# Substitutions in a minibinder against a Streptomyces carbohydrate-binding module

The target is the glycosyl hydrolase family 98 putative carbohydrate-binding module domain-containing protein from Streptomyces, possibly a single domain of it.

Target sequence: MTWDLLGDGTKPEVRMADSSWLWQRQGLRIGGKKYRHGVTVHAPSSVTIDLHRQCTAYDAYAGVDDLGLGLGVLRFSVYADGRRLWRSGVLRGGQPAVPVHVPLTGHKTVRLVVEPASSNTVMFLGDWAQSQITCR

Starting binder: MKIYRLIVKPVKPEGKPEYYVLALVDVETGEEIEAGPVLKKTLEEAKALLAQKKAMLKLASEEYKEDLKMMIEALEYRIKELQ

Predicted complex (target, then binder):
Amino acid sequence: MTWDLLGDGTKPEVRMADSSWLWQRQGLRIGGKKYRHGVTVHAPSSVTIDLHRQCTAYDAYAGVDDLGLGLGVLRFSVYADGRRLWRSGVLRGGQPAVPVHVPLTGHKTVRLVVEPASSNTVMFLGDWAQSQITCR
Amino acid sequence: MKIYRLIVKPVKPEGKPEYYVLALVDVETGEEIEAGPVLKKTLEEAKALLAQKKAMLKLASEEYKEDLKMMIEALEYRIKELQ
Repeated sequence: MTWDLLGDGTKPEVRMADSSWLWQRQGLRIGGKKYRHGVTVHAPSSVTIDLHRQCTAYDAYAGVDDLGLGLGVLRFSVYADGRRLWRSGVLRGGQPAVPVHVPLTGHKTVRLVVEPASSNTVMFLGDWAQSQITCR
Repeated sequence: MKIYRLIVKPVKPEGKPEYYVLALVDVETGEEIEAGPVLKKTLEEAKALLAQKKAMLKLASEEYKEDLKMMIEALEYRIKELQ
């Protein structure tokens, strides 16, 4: 684990993953479609990545993981430097993933947020499928 | 241009269950830029999640049972660490 000091200021680094409980999966499934890569988190979840102003875009497919058995009501958001640049509608288990594209040029940080969108939040797993950051 | 994927990376300490951290991987070179700290669930949150996963295991289709068993094992280990 080299979370702390291996960033030399020229590459993106995960700085904080608040309230995330993370799971290794044999792929992600959203609305019946498989995705080979990405991150599954329990809502509420926040992941902060330090960009060092070196990155130009974030791309993913956001959705409720099928492991939730059709349950789950979540909202996904992307913030850059504290400003919300993108937010999904309310996404429910069984729905297809929605594409995420957020320009990041000039930003120091990006924050990926998954929140429950109902009072019934038990067992809600959210995916940032095919999650990637494009940098210089 | 460089492309980094946000991934979940296993960490397998000797004699302990594996656990997972976030990392970024350069898709061209395979270089991993290691994860920052992951905020851990509290003891109470871990117990609640454990109960939920156990209930889900009773209802899950076969394709999800292994994922749930892995989650249960990790949660039980984490609860032991927090006590």

All structures and binding effects described here come from computation rather than measurement.

## The strands and their neighbouring contacts

The mutant combining Tyr4Leu and Tyr64Arg is predicted to be strongly affinity-lowering relative to its parent, the starting binder. In the parent, Tyr4 on strand 1 lies against target Pro12 and Cys135, while Tyr64 on helix 2 meets target Asp66 and Leu67. The mutant cannot be placed reliably, and the loss of either ring could be responsible.

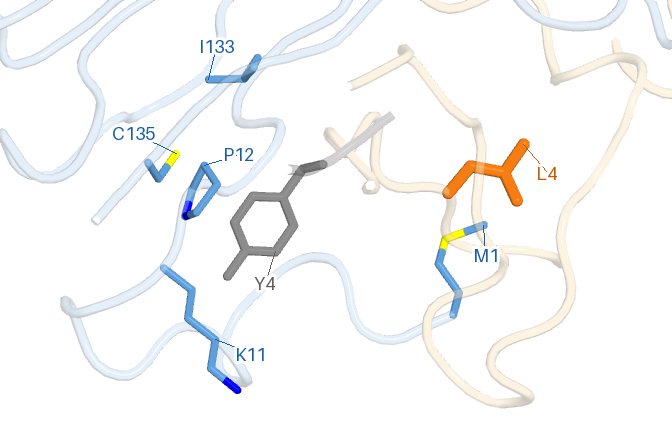
Tyr4Leu overlaid on the parent's pose, with the old side chain gray, the new one orange and target residues, including Pro12 and Cys135, blue. Throughout, dashed lines are the polar contacts of just the one model drawn; the text goes by what most predictions agree on, which may be fewer bonds.

Following Ile33Gln and Gln52Glu, the target is expected to be bound better than by the parent. Binder Ile33 on strand 3 touches target Lys11, Pro12 and Glu13, whereas glutamine keeps only Glu13. On helix 1, position 52 releases target Val122 and Met123, and the binder shifts. An amide may suit the charged surroundings of position 33, although neither substitution is isolated. Both are carried forward.

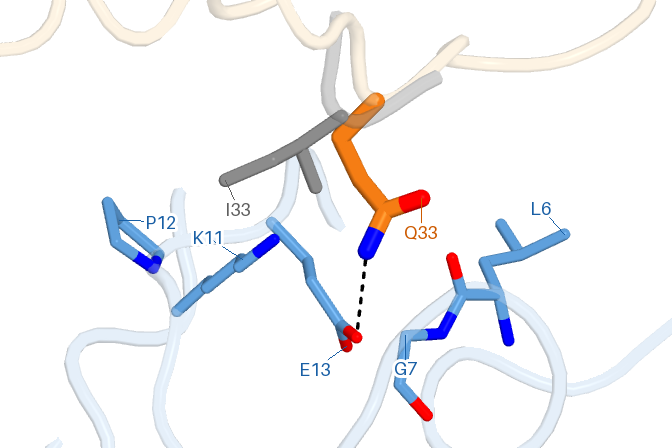
Ile33Gln beside target Lys11, Pro12 and Glu13.

With Leu6Val included, the binder is predicted to fall far short of this new parent. Leucine contacts target Val14, Val39 and Ile49 while its backbone bonds to target Ser131; valine yields no dependable pose. The shorter, branched side chain probably cannot reach far enough into this hydrophobic patch.

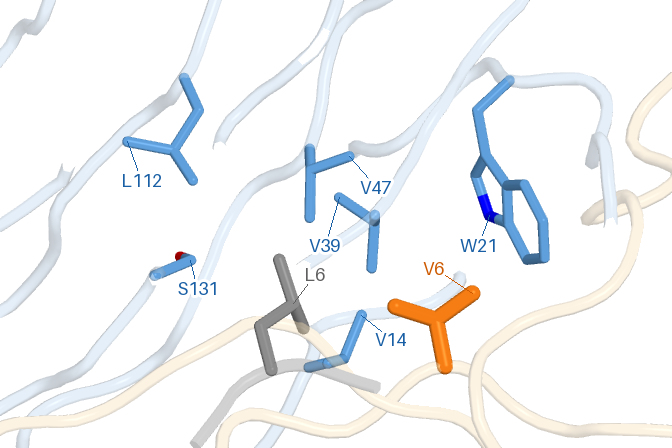
Leu6Val overlaid on the parent's pose near target Val14, Val39 and Ser131.

For Lys40Pro, computed binding improves greatly relative to the parent. The lysine, in the loop before helix 1, only grazes target Met16 and Ala17, whereas proline rests against target Trp21. Binder Gln33 also gains a hydrogen bond to the backbone of target Val14. Proline plausibly offers the indole a compact nonpolar partner while stiffening the loop, and it becomes part of the parent.

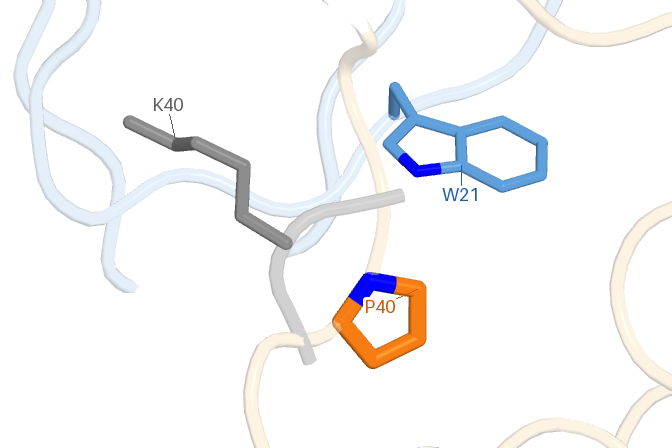
Lys40Pro beside target Trp21, with the earlier binder overlaid on the new pose.

## The helices and the adjoining sheet

The Leu6Thr and Glu52His mutant is modelled as strongly affinity-lowering. Threonine hydrogen-bonds to target Ser131 but gives up target Val14, Val39 and Ile49. Position 52 exchanges target Met123 for a hydrogen bond to target His42, and the pose moves. Read alongside Leu6Val, this suggests that new polar contacts cannot replace the leucine's packing.

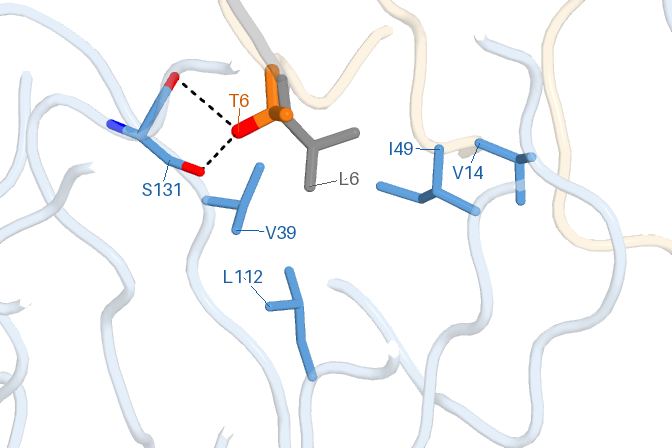
Leu6Thr among target Val14, Val39, Ile49 and Ser131.

After Ala35Leu and Glu52Gln, the target is predicted to be held less well than by the parent. On strand 3, leucine adds target Met16 to alanine's contact with target Val14, while glutamine leaves target Met123 to bond with His42. Binder Val8, Leu22 and Leu75 all lose some packing, so the local gains may come at the expense of the wider fit.

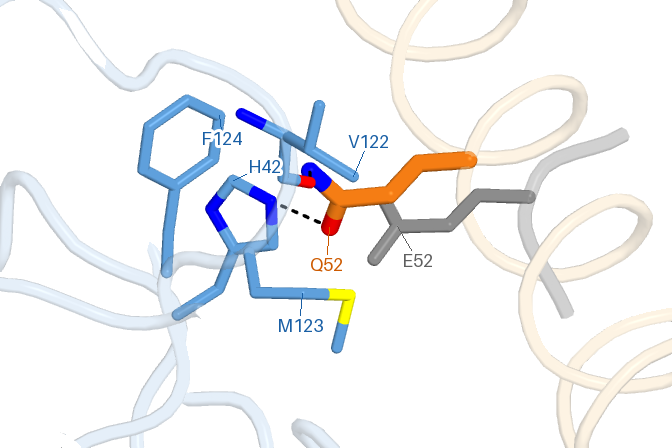
Glu52Gln near target His42, Val122 and Met123.

As long as Leu49Arg and Asp67Asn are included, the binder is expected to underperform the parent by a wide margin. Position 49 on helix 1 loses target His42 and merely brushes Ser20. Position 67 on helix 2 leaves target Arg25 for the backbone of Trp23, and the binder shifts. Lost nonpolar packing and the removal of a negative charge beside arginine could both contribute.

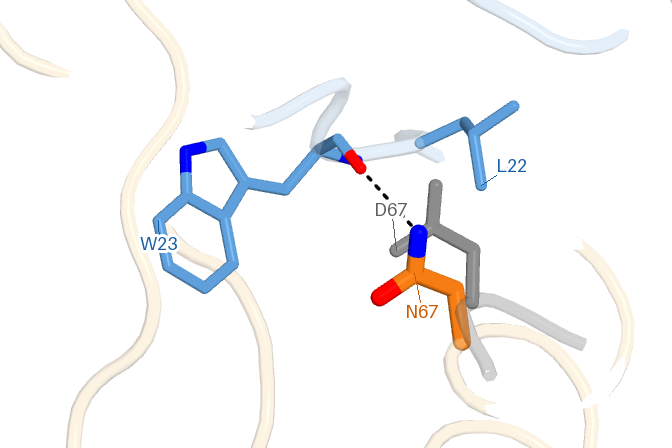
Asp67Asn near target Leu22 and Trp23, with the earlier binder overlaid on the new pose.

For Ile7Val with Gln33Glu, predicted binding deteriorates sharply. Position 7, previously marginal to the interface, now touches target Gln24. Glutamate forms a salt bridge with target Lys11, but the hydrogen bond to target Val14 disappears, as does binder Glu31's own bridge to that lysine. The new charge thus appears to displace an existing pairing.

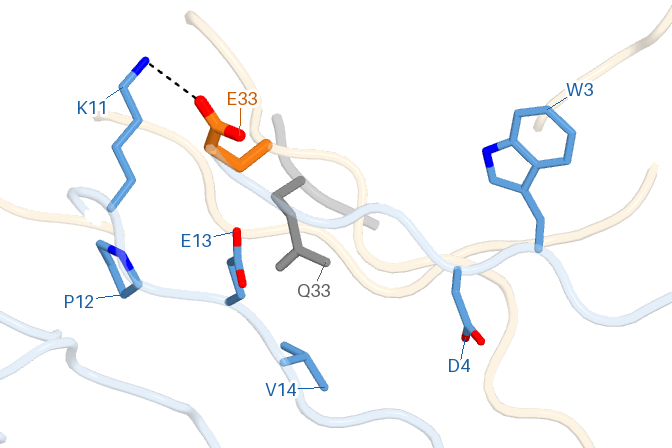
Gln33Glu beside target Lys11, Glu13 and Val14.

## The sheet face and its flanking loops

The mutant carrying Tyr4Lys and Leu39Ile is computed to lower affinity severely, and it has no reliable pose. In the parent, Leu39 only skims target Ser19 and Trp21, whereas Tyr4 packs against target Pro12 and Cys135. Losing the ring is the likelier cause, consistent with the Tyr4Leu mutant, although neither comparison isolates it.

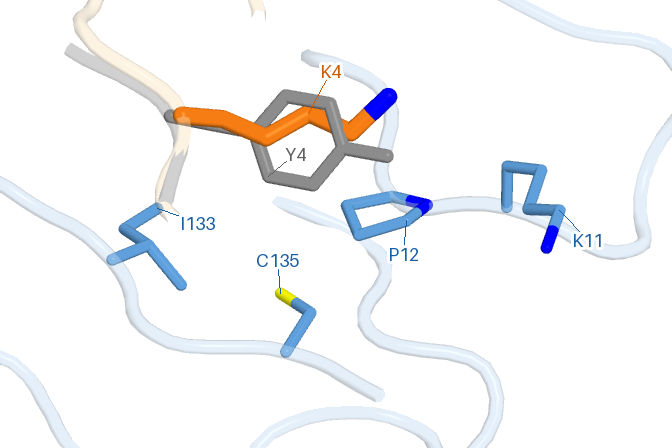
Tyr4Lys near target Pro12, Ile133 and Cys135.

Following Ala35Phe and Val38Pro, the target is expected to be bound far more weakly than by the parent. The parent's Ala35 touches target Val14, and its Val38 meets target Met16 and Trp21; the mutant's placement is uncertain. Phenylalanine may be too bulky, or proline may distort this part of the loop despite suiting position 40.

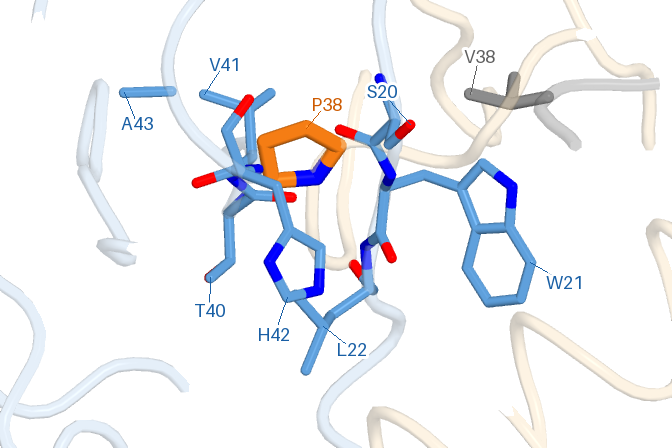
Val38Pro overlaid on the parent's pose near target Ser20, Trp21 and Leu22.

With Met1Ser and Leu22Ile, the binder is predicted to trail the parent badly. Serine largely loses methionine's contact with target Thr134. On strand 2, isoleucine keeps target Val14 and Val47 but trades target Met16 and Val39 for the target's own Leu22. Side-chain shape may matter here as well as hydrophobicity, though the terminal substitution could also contribute.

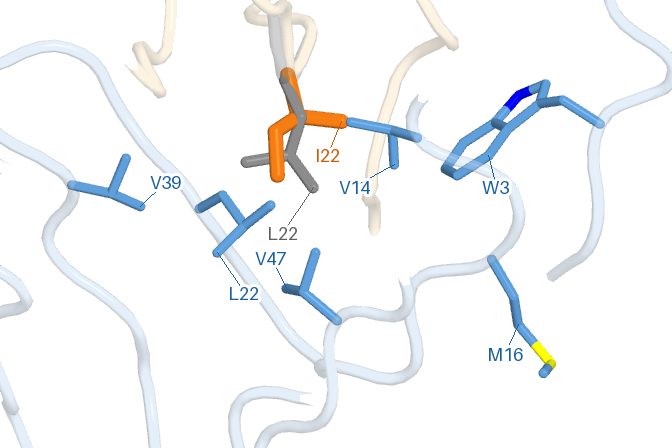
Leu22Ile among target Val14, Met16, Leu22, Val39 and Val47.

For Lys9Thr with Leu24Arg, modelled binding deteriorates greatly, and no trustworthy pose emerges. Binder Lys9 has no consistent partner, but binder Leu24 on strand 2 covers target Pro12, Glu13 and Val14. Introducing a long, charged side chain into that packing is the more plausible cause.

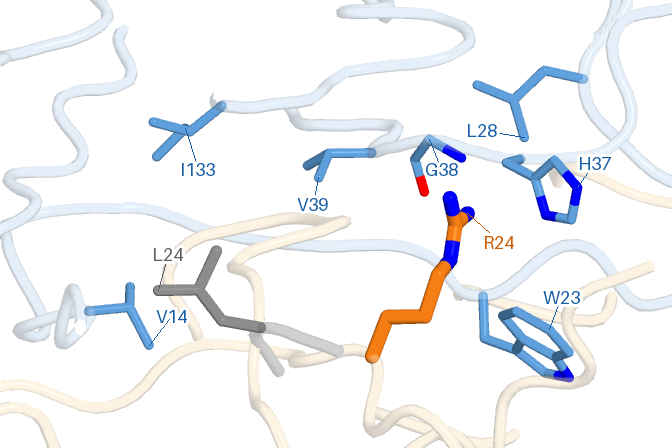
Leu24Arg overlaid on the parent's pose near target Val14, Val39 and Ile133.

The Tyr19Phe and Gly36Ser mutant is predicted to be affinity-lowering. Neither ring at position 19 engages the target steadily. Serine replaces a loop glycine that makes little contact and bonds to the backbone of target Met1, while binder Val8 and Val38 lose target Leu22 and Trp21, respectively. Glycine's flexibility may help the loop settle.

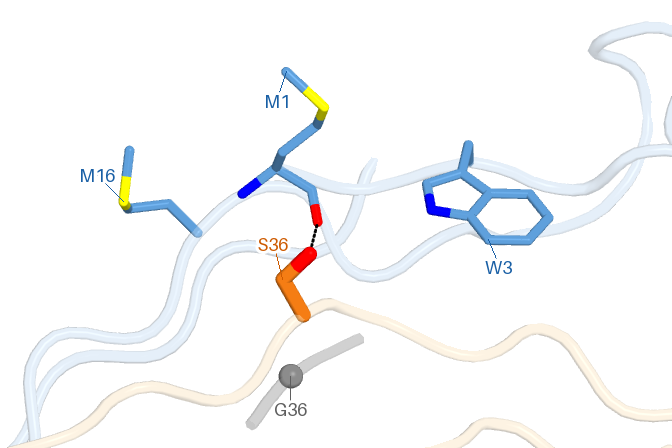
Gly36Ser beside target Met1, Trp3 and Met16.

After Leu22Thr and Gly36Met, the target is expected to be held much less tightly than by the parent. Threonine loses all of leucine's contacts with target Val14, Met16, Val39 and Val47, while methionine scarcely reaches target Thr2 and Met16. A small polar residue seems poorly matched to the hydrophobic surface facing binder position 22.

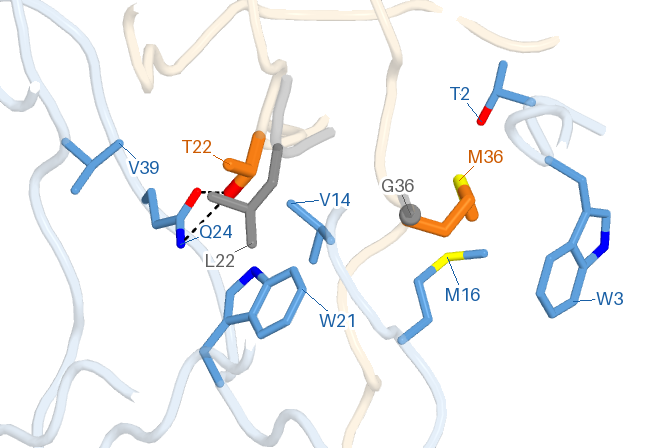
Leu22Thr and Gly36Met with target Thr2, Val14, Met16 and Val39.

When Glu18Arg and Gly36Ser are included, the binder is predicted to perform far below the parent. Charge reversal at loop position 18 removes a salt bridge with target Arg25, and serine finds no lasting partner. Binder Pro40 and Leu75 both lose target Trp21. Repulsion from the target arginine may add to any cost of replacing glycine.

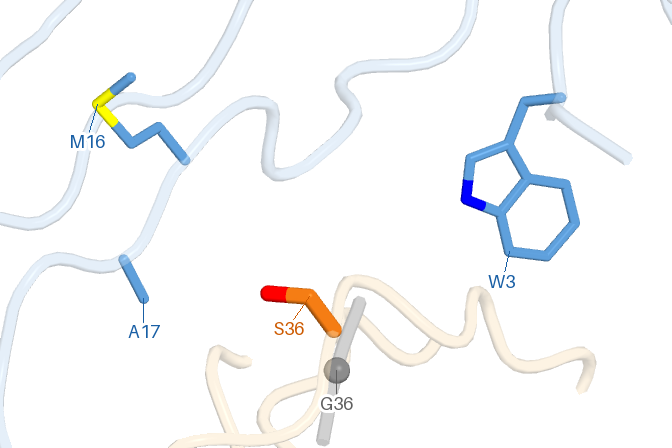
Gly36Ser near target Trp3, Met16 and Ala17.

For Leu22Val with Glu34Asp, computed binding falls steeply relative to the parent. Valine retains only a glancing contact with target Val14, and aspartate on strand 3 loses glutamate's faint contact with target Trp3. Isoleucine, threonine and valine all branch at the beta carbon, which suggests that position 22 prefers leucine's shape, though each comes with a second substitution.

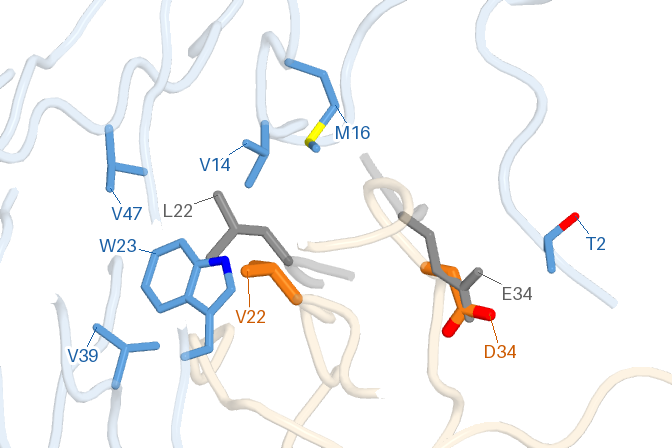
Leu22Val and Glu34Asp with target Val14, Met16, Val39 and Val47.

The Val8Ala and Glu52Gln mutant is modelled as affinity-enhancing. On strand 1, alanine keeps target Leu22, gives up Val39, and gains target Gln24 and a backbone hydrogen bond with target Gly38. The smaller side chain may let the strands approach more closely. Glutamine, where glutamate rested on target Met123, bonds to that residue's backbone and touches target Val122. Glu52Gln also appears in a poorer mutant, with Ala35Leu, so its own contribution is unresolved. Both substitutions are retained.

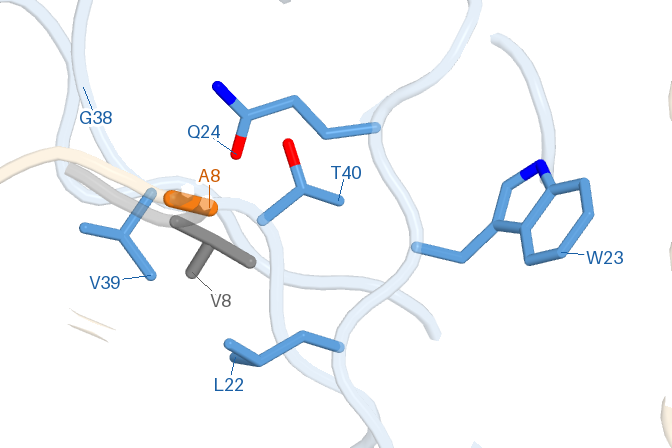
Val8Ala beside target Leu22, Gln24, Gly38 and Val39.

## The interface as a whole

This last mutant is the best overall and is predicted to bind far better than the starting binder. It carries Val8Ala, Ile33Gln and Lys40Pro, with position 52 restored to glutamine.

Final binder: MKIYRLIAKPVKPEGKPEYYVLALVDVETGEEQEAGPVLPKTLEEAKALLAQKKAMLKLASEEYKEDLKMMIEALEYRIKELQ

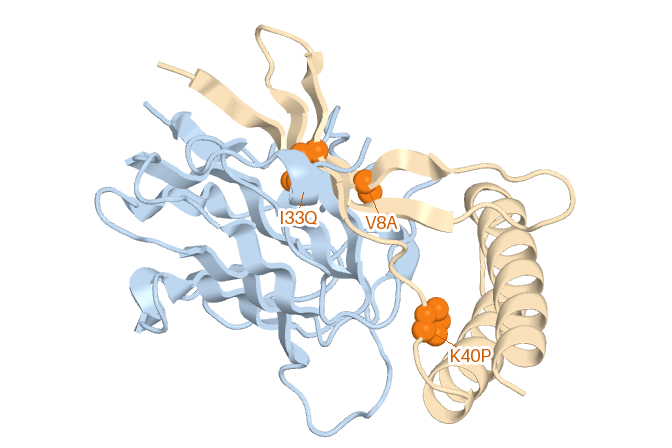
The final complex, with the target pale blue, the binder pale orange and the side chains changed by Val8Ala, Ile33Gln and Lys40Pro as orange spheres.

The predictions favor a binder whose first strand pairs with the backbone of target Ser131, Ile133 and Cys135, with tyrosine at position 4 and leucines at 6, 22 and 24 covering the surface around target Pro12, Val14, Val39 and Val47. They also favor proline at 40 against target Trp21. Only Leu6 and Pro40 are supported by single substitutions. Paired changes point to a small residue at 8, a neutral amide at 33, glycine at 36 and a nonpolar residue at 49. Acidic side chains at binder positions 31, 63 and 67 complement target Lys11, Arg29 and Arg25.

The same predictions disfavor beta-branched, polar or charged replacements for the sheet's leucines, added bulk at 35, proline at 38 and loss of negative charge near target Arg25, mostly on the evidence of paired substitutions. They favor new hydrogen bonds chiefly where the central hydrophobic packing survives.